# Side-chain preferences of a minibinder against a CBS domain-containing protein

The surface that the binder covers combines a pair of aromatic side chains, a histidine-bearing loop and a scattering of charged groups. It belongs to a CBS domain-containing protein from Oceanospirillales, and the 74-residue minibinder meets it with a helix and several strands. All structures and binding outcomes described here are computed, not measured.

Target sequence: MIGRIRSNSMERAIQAIIQQPVVCVGADDSIESVQQTLDKNRLHCVPVLDAQGGCFGVISAQDLVHFHVLNKNAKAERAWEACSHKVIEVASGASVREVAELMMAHHIHHVLIMEAGDILGIVSSVDIIRHCFDCMNL

Starting binder sequence: MERRYEEVRLRKDGEEPKDYTIYFERNENDKADVTVEDENGNEVSKEEMTSEEFQEFILEVRKLSEGDIEDGTR

Co-folded model of the target and the binder:
């Protein structure tokens, strides 16, 4: 195999393509603080944690753009009021294919990755596309 | 000013699934004003919740809906 991709990059475990450590925000954090966290870490989305460390929701950079158009007080607004509460979780051993299929079935672009009850990371459809592209034979 | 909402289908053992809309908004006391409407638009509850109470409420809704939730602003 002359510089070829592995036989099927879609069959790798999803944990292999997530970035560590996971960056999260709290449900009571201000929207201003969430924006700073996304910018500082060059992230497009983060999990929002409840007081017990469980995932309450997800905030994307697009969610923040939308809220700024409609509401201009990022210091007063809280993550709990801005986040999406539709959170789809998968186990860390799920294949890349299974996660991509789940995203299409639920019409979502992010999936929370769980291991032994803990948040391992969050995966976007862009992360899946990047993984498949990086595995292509050049 | 439009409010955040969640449309949910709740599934309880032994009952038919029921659709609800949950509206929520942060108030002047930094708490959540939460209104629940049934599928016909009738108010079935209205409560003021602390942030922590709201978090617990939403997580219970997620559990009862088995993730059958759509949210947004209207």
């Amino acid at each position: 195999m002359i510089g070829r991709i592995r036989s099927n990059s879609m069959e790798r475990a999803i944990q292999a393509i997530i970035q560590q450590p996971v960056v999260c925000v709290g449900a009571d954090d201000s929207i201003e603080s969430v924006q700073q966290t996304l910018d500082k870490n060059r992230l497009h989305c983060v999990p929002v944690l409840d007081a017990q460390g469980g995932c309450f929701g997800v905030i994307s950079a697009q969610d923040l753009v939308h809220f700024h158009v409609l509401n201009k007080n990022a210091k007063a607004e809280r993550a709990w009021e801005a986040c999406s509460h539709k959170v789809i979780e998968v186990a860390s051993g799920a294949s890349v294919r299974e996660v991509a299929e789940l995203m299409m079935a639920h019409h979502i672009h992010h999936v929370l990755i769980m291991e032994a009850g803990d948040i391992l990371g969050i995966v976007s459809s862009v992360d899946i596309i990047r993984h498949c592209f990086d595995c292509m034979n050049l | 000013m439009e409010r955040r909402y969640e449309e949910v289908r709740l599934r309880k053992d032994g009952e038919e699934p029921k659709d609800y809309t949950i509206y929520f908004e942060r108030n002047e006391n930094d708490k959540a004003d939460v209104t629940v409407e049934d599928e016909n638009g009738n108010e079935v509850s209205k409560e003021e919740m602390t942030s922590e109470e709201f978090q617990e409420f939403i997580l219970e809704v997620r559990k009862l809906s088995e993730g059958d939730i759509e949210d947004g602003t209207r």

Each trial mutates the template, the best design so far, and is judged against it. Mutated positions always belong to the binder.

## The central patch and its neighboring loop

Trial 1 changes I to V at position 58 and L to R at position 59. Both original helix residues rest on target F56, with I58 also touching target H85 and L59 target D50. According to the prediction, the variant binds far worse than the template. No reliable bound arrangement emerges, so the cause remains open.

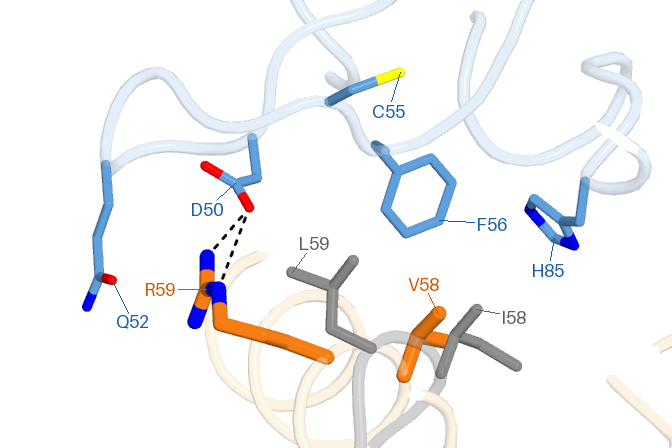
I to V at position 58 and L to R at position 59 near target D50, F56 and H85, with old side chains gray, new ones orange and target residues blue. In every panel, a dashed line is a polar contact in that particular model; only those that persist from model to model count as bonds in the text.

Trial 2 changes E to Q at position 6 and R to F at position 62. E6 hydrogen-bonds to target H85, and R62 to the backbone of target C55, F56 and H85. The mutant is predicted to be strongly affinity-reducing. Its placement is uncertain; phenylalanine's inability to replace arginine's hydrogen bonds may contribute.

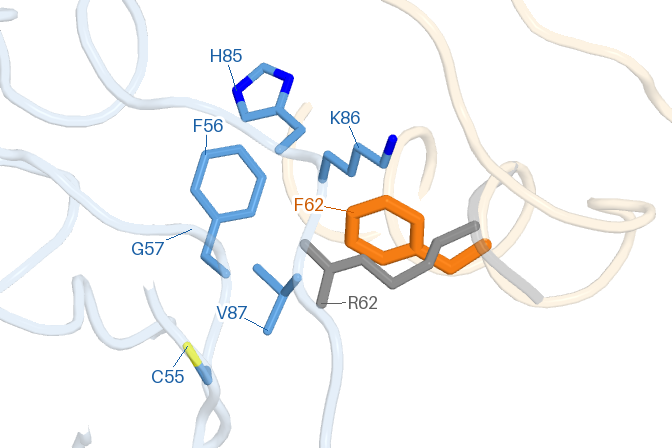
R to F at position 62, superimposed on the template's pose, near target C55, F56 and H85.

Trial 3 changes R to L at position 4 and F to V at position 54. R4 hydrogen-bonds to the backbone of target E81, A82 and C83, while F54 lies against target F56, W80 and H85. Computationally, this binder compares very unfavorably with the template. It finds no dependable binding position, perhaps because backbone bonding and aromatic packing are removed together.

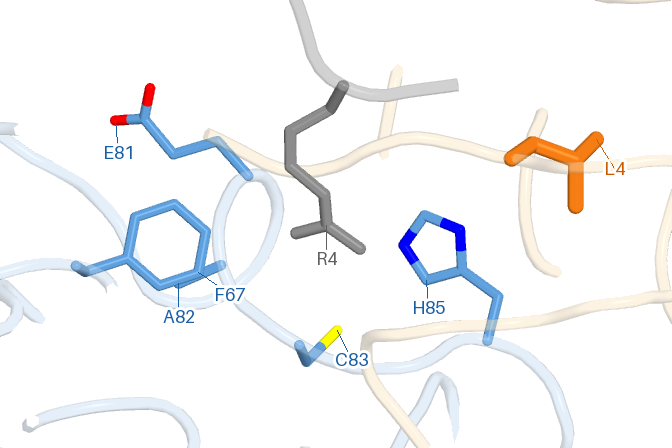
R to L at position 4, superimposed on the template's pose, near target E81, A82 and C83.

Trial 4 changes D to H at position 30 and A to R at position 32. D30 forms a salt bridge with target R78, and A32 touches target W80. Applied to the template, the pair is predicted to disfavor binding greatly. The complex cannot be modelled reliably; arginine may be too bulky beside target W80.

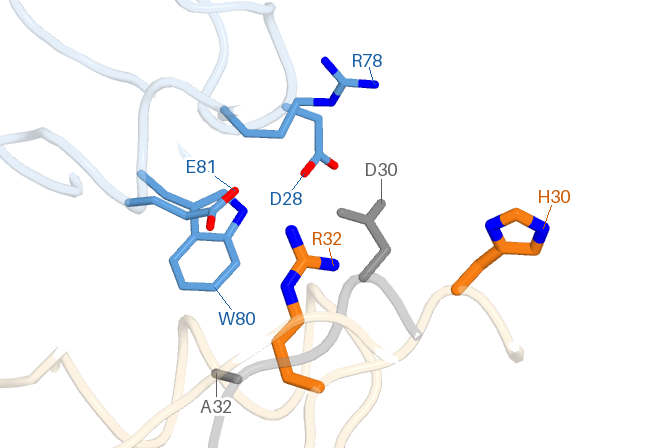
D to H at position 30 and A to R at position 32 near target R78 and W80.

## The helix face

Trial 5 changes E to K at position 52 and I to V at position 58. E52 only grazes target A51 and Q52, while I58 contacts target F56 and H85. The prediction has this variant binding better, and it becomes the template. V58 keeps both partners and K52 makes no lasting contact. Elsewhere, binder T73 gains a hydrogen bond to target H66, while binder R26 loses its salt bridge with target E81. Lysine may suit the acidic surroundings, but neither mutation is isolated.

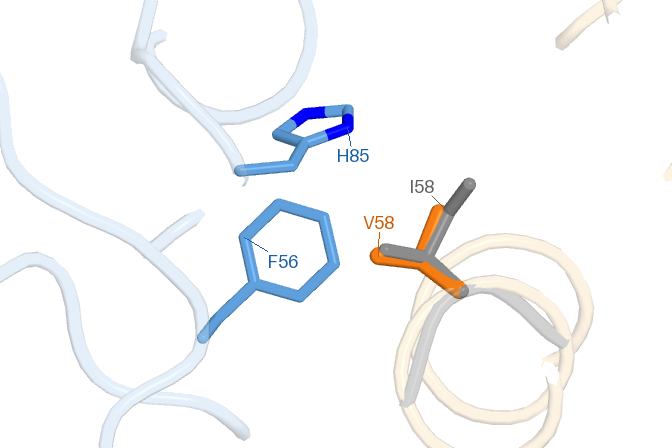
I to V at position 58 near target F56 and H85.

Trial 6 changes T to I at position 35 and L to R at position 59. T35, on a strand, has no stable partner on the target, and L59 touches target F56. The mutant is computed to be strongly affinity-reducing. R59 nevertheless forms a salt bridge with target D50 and a hydrogen bond to target Q52, so its contacts do not explain the loss.

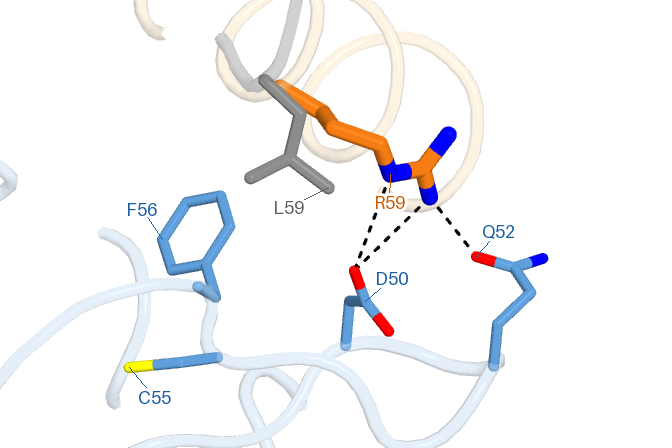
L to R at position 59 near target D50, Q52 and F56.

Trial 7 changes E to M at position 6 and L to R at position 59. E6 hydrogen-bonds to target H85, and L59 rests on target F56. Computationally, this binder compares favorably with the template, and both mutations are carried forward. M6 lies against target H85, R59 again engages target D50 and Q52, and binder R26 regains its salt bridge with target E81. The contrast with trial 6 suggests that the accompanying mutation matters: M6 helps, I35 harms, or both.

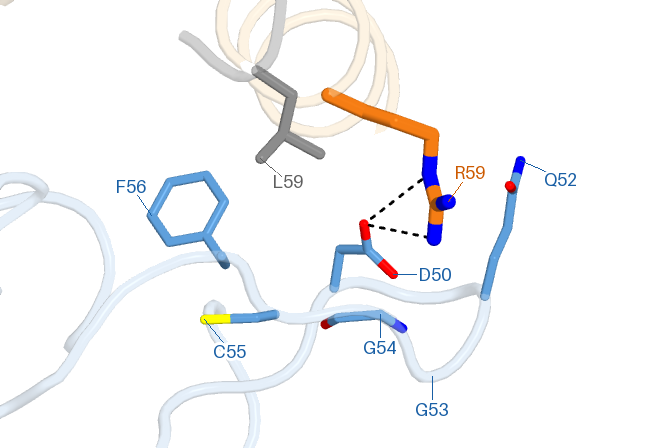
L to R at position 59 beside target D50, Q52, G53 and F56.

Trial 8 changes D to G at position 30 and V to I at position 58. D30 pairs with target R78, and V58 touches target F56. Applied to the template, these mutations are predicted to disfavor binding. G30 gives up the salt bridge and merely brushes target W80, while I58 reaches target H85 as well as F56. Either change could be responsible.

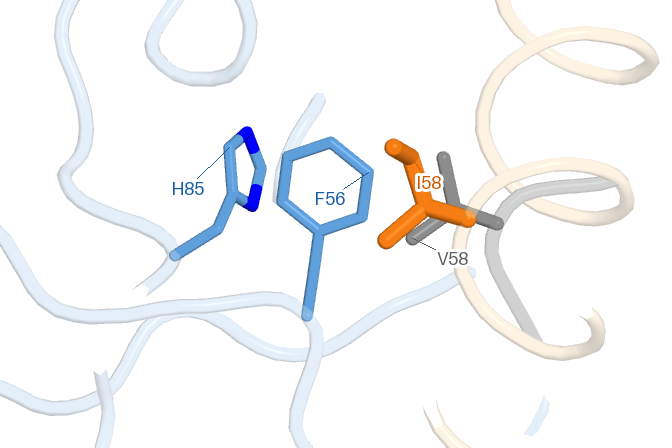
V to I at position 58 near target F56 and H85.

## The acidic edge and the histidine loop

Trial 9 changes Q to I at position 55 and I to A at position 69. On the helix, Q55 lies against target A27, D50 and F56 and hydrogen-bonds to target D28 and the A51 backbone; I69, in a loop, touches target H85. According to the prediction, the variant binds far worse. I55 adds contact with target W80 but loses both hydrogen bonds, and A69 scarcely reaches the target. Both losses plausibly matter.

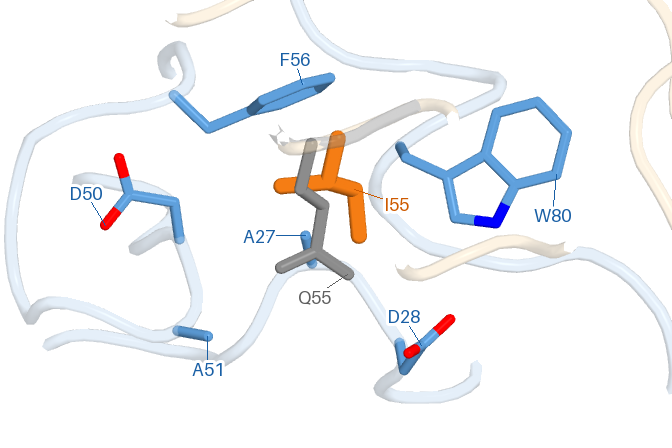
Q to I at position 55 near target D28, A51, F56 and W80.

Trial 10 changes Q to K at position 55 and E to S at position 56. Q55 bonds to target D28 and A51, whereas E56 only skims target Q52. The predicted classification is strongly affinity-reducing. K55 forms a salt bridge with target D28, but the bond to target A51 disappears, as does binder S51's bond to D28; S56 has no regular partner. Charge pairing may be a poor substitute for this network.

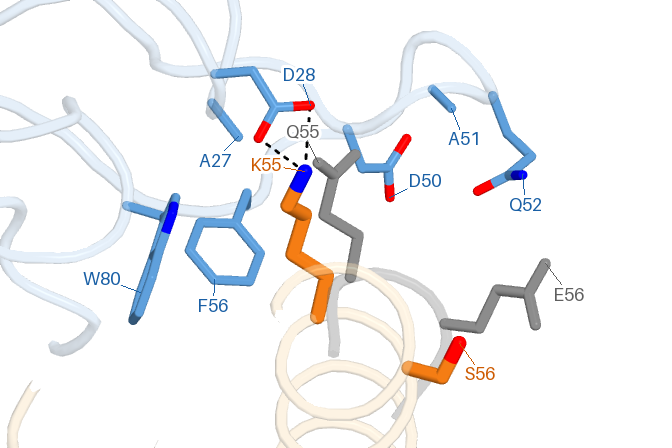
Q to K at position 55 and E to S at position 56 near target D28, A51 and Q52.

Trial 11 changes E to K at position 25 and I to D at position 69. E25 is marginally in contact with target W80, and I69 rests on target H85. Computationally, this binder compares unfavorably with the template. K25 remains marginal, and D69 leaves H85, only grazing target K86. Lost nonpolar packing is a likely cost.

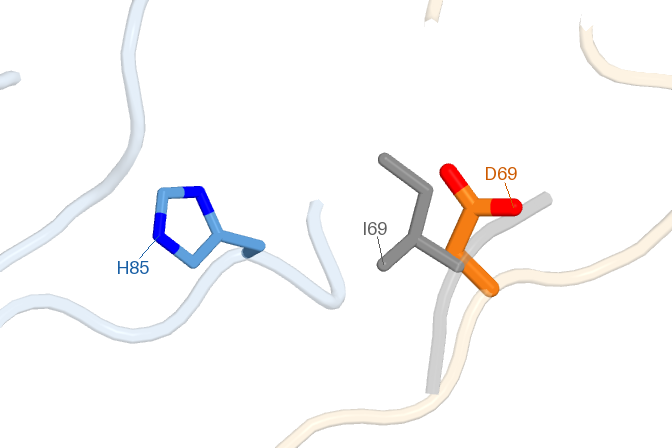
I to D at position 69 near target H85.

Trial 12 changes D to Y at position 30 and K to M at position 52. D30 pairs with target R78, while K52 has no consistent contact. The mutations are predicted to be roughly binding-neutral, and the template stays. Y30 loses the salt bridge and M52 touches target A51, so either the effects cancel or neither contact matters much.

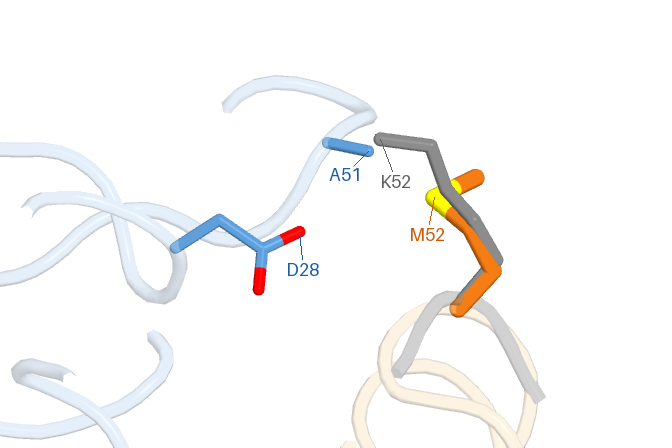
K to M at position 52 near target D28 and A51.

Trial 13 changes D to V at position 30 and I to F at position 69, replacing partners of target R78 and H85, respectively. The prediction has the variant binding far worse than the template. V30 makes no lasting contact, while F69 lies against target H85 and K86. The ring may fit poorly or valine may strain the binder's backbone, but the contacts establish neither.

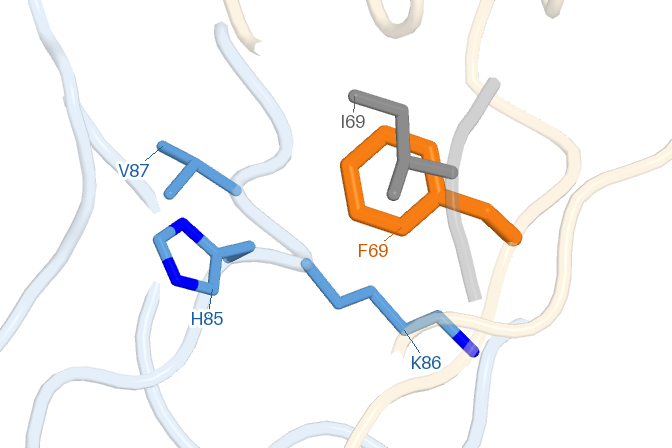
I to F at position 69 near target H85, K86 and V87.

Trial 14 changes K to W at position 52 and Q to L at position 55. K52 lacks a stable partner, and Q55 bonds to target D28 and A51. The mutant is computed to be strongly affinity-reducing. W52 touches target A51, and L55 touches target A27, F56 and W80. As with isoleucine, nonpolar contact seems unable to replace glutamine's hydrogen bonds.

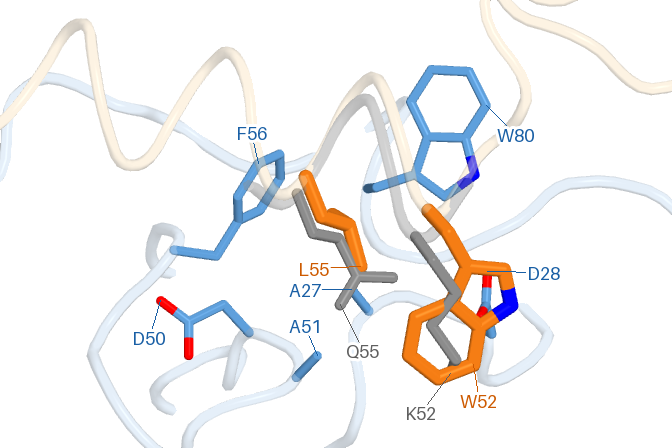
K to W at position 52 and Q to L at position 55 near target D28, A51, F56 and W80.

## Around target W80

Trial 15 changes F to A at position 54 and D to E at position 71. F54 spans target F56 and W80, while D71 hydrogen-bonds to target S84 and the H85 backbone. Computationally, this binder compares very unfavorably with the template. E71 keeps those bonds and adds one to the backbone of target K86, but A54 reaches only W80. The missing ring is the likelier cause.

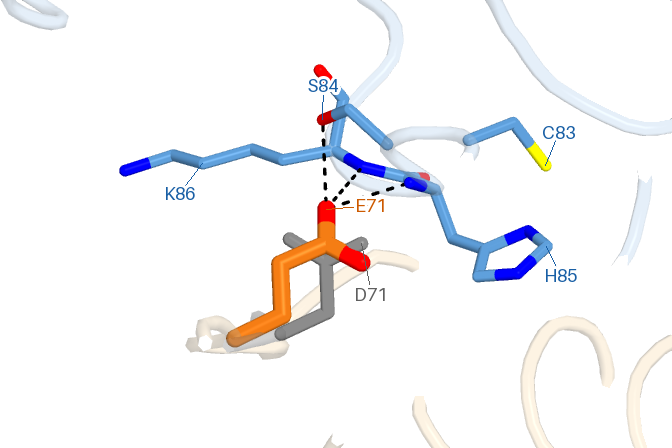
D to E at position 71 near target S84, H85 and K86.

Trial 16 changes D to H at position 30 and F to M at position 54. D30 pairs with target R78, and F54 contacts target F56 and W80. Applied to the template, the pair is predicted to disfavor binding greatly. H30 has no settled contact, M54 retains both partners, and binder F24 loses touch with target W80. A flexible chain may fill this space less well than a flat ring.

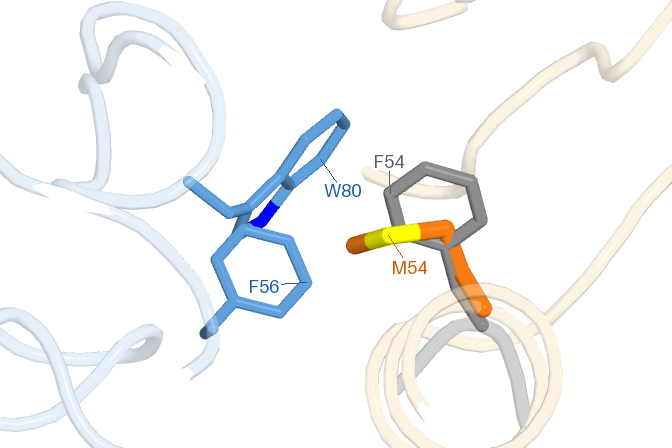
F to M at position 54 near target F56 and W80.

Trial 17 changes R to T at position 26 and I to R at position 69. From its strand, R26 forms salt bridges with target E77 and E81, lies against W80 and bonds to the A76 backbone; I69 touches target H85. According to the prediction, the variant binds far worse. T26 still touches W80 but offers the two glutamates only hydrogen bonds, and R69 trades packing for a bond to the H85 backbone. Lost charge pairing and packing may both contribute.

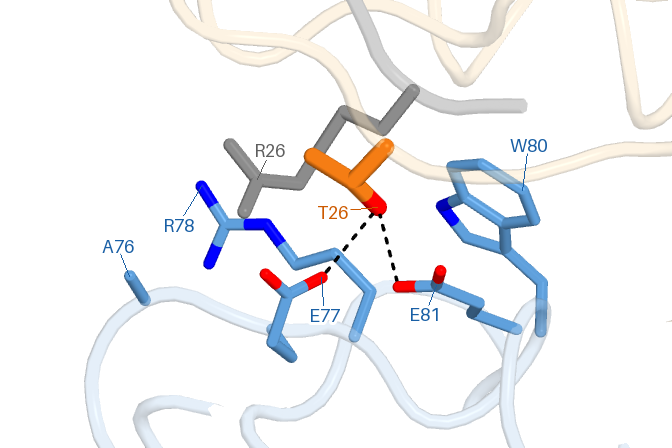
R to T at position 26 near target E77, W80 and E81.

Trial 18 changes R to H at position 26 and Q to N at position 55. R26 bridges target E77 and E81, and Q55 bonds to target D28 and A51. The predicted classification is strongly affinity-reducing. H26 hydrogen-bonds to target E77 and touches W80 and E81 without salt bridges, while N55 contacts only target F56. Histidine probably lacks the necessary charge, and asparagine the reach.

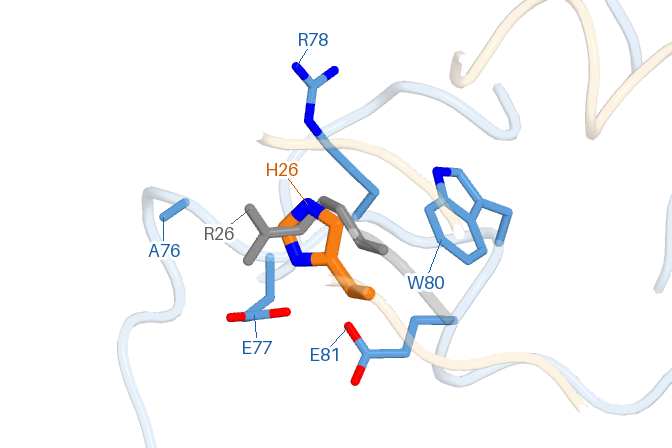
R to H at position 26 near target E77, W80 and E81.

Trial 19 changes F to Y at position 24 and D to G at position 30. F24, on a strand, rests against target W80, and D30 pairs with target R78. The mutations are predicted to favor binding, and both are kept. Y24 preserves its packing and adds a hydrogen bond to target H85, while G30 has no stable contact. Since G30 also appears in the unfavorable trial 8, the new hydroxyl is the likelier source of the gain, although it is not tested alone.

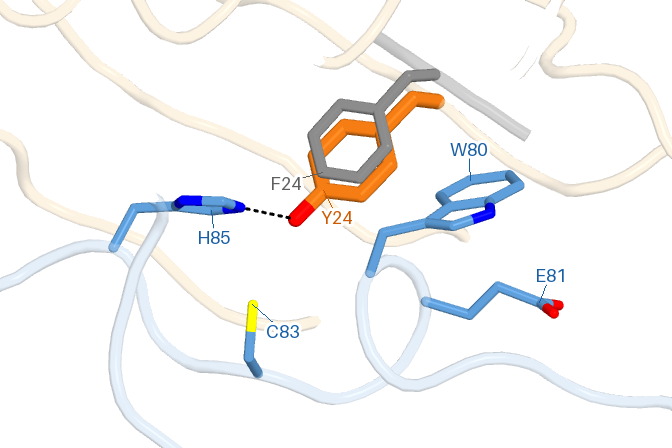
F to Y at position 24 near target W80 and H85.

## The interface as a whole

The best design comes from trial 19 and is predicted to bind far better than the start, with a confidently modelled interface. It carries the new residues M6, Y24, G30, K52, V58 and R59.

Final binder sequence: MERRYMEVRLRKDGEEPKDYTIYYERNENGKADVTVEDENGNEVSKEEMTSKEFQEFVREVRKLSEGDIEDGTR

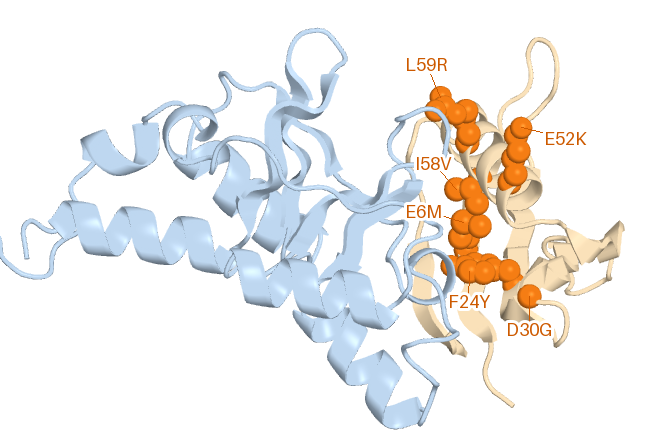
The final complex, with the target pale blue, the binder pale orange and side chains that differ from the start as orange spheres.

Because every trial pairs two mutations, preferences at single positions are inferences. Over target F56, W80 and H85, the predictions favor close, largely nonpolar packing: phenylalanine at binder position 54, alanine at 32, valine at 58, methionine at 6 and isoleucine at 69, with a tyrosine at 24 that both packs and hydrogen-bonds.

Around this center they favor polar side chains of suitable length and charge. Binder Q55 bonds to target D28 and A51, binder R26 pairs with target E77 and E81, and binder R4 and R62 hold the target's backbone. Binder R59 pairs with target D50, although it accompanies a predicted gain only when introduced with M6. Binder S51, E70 and D71 add contacts to target D28, K86 and S84, respectively, whose individual value is unresolved, whereas the salt bridge from position 30 appears dispensable.

The predictions argue against removing the ring at 54, replacing the glutamine at 55 or the isoleucine at 69, giving up the arginines at 4, 26 and 62, or placing a bulky charged residue at 32. On this surface, additional contacts do not by themselves make a better predicted binder.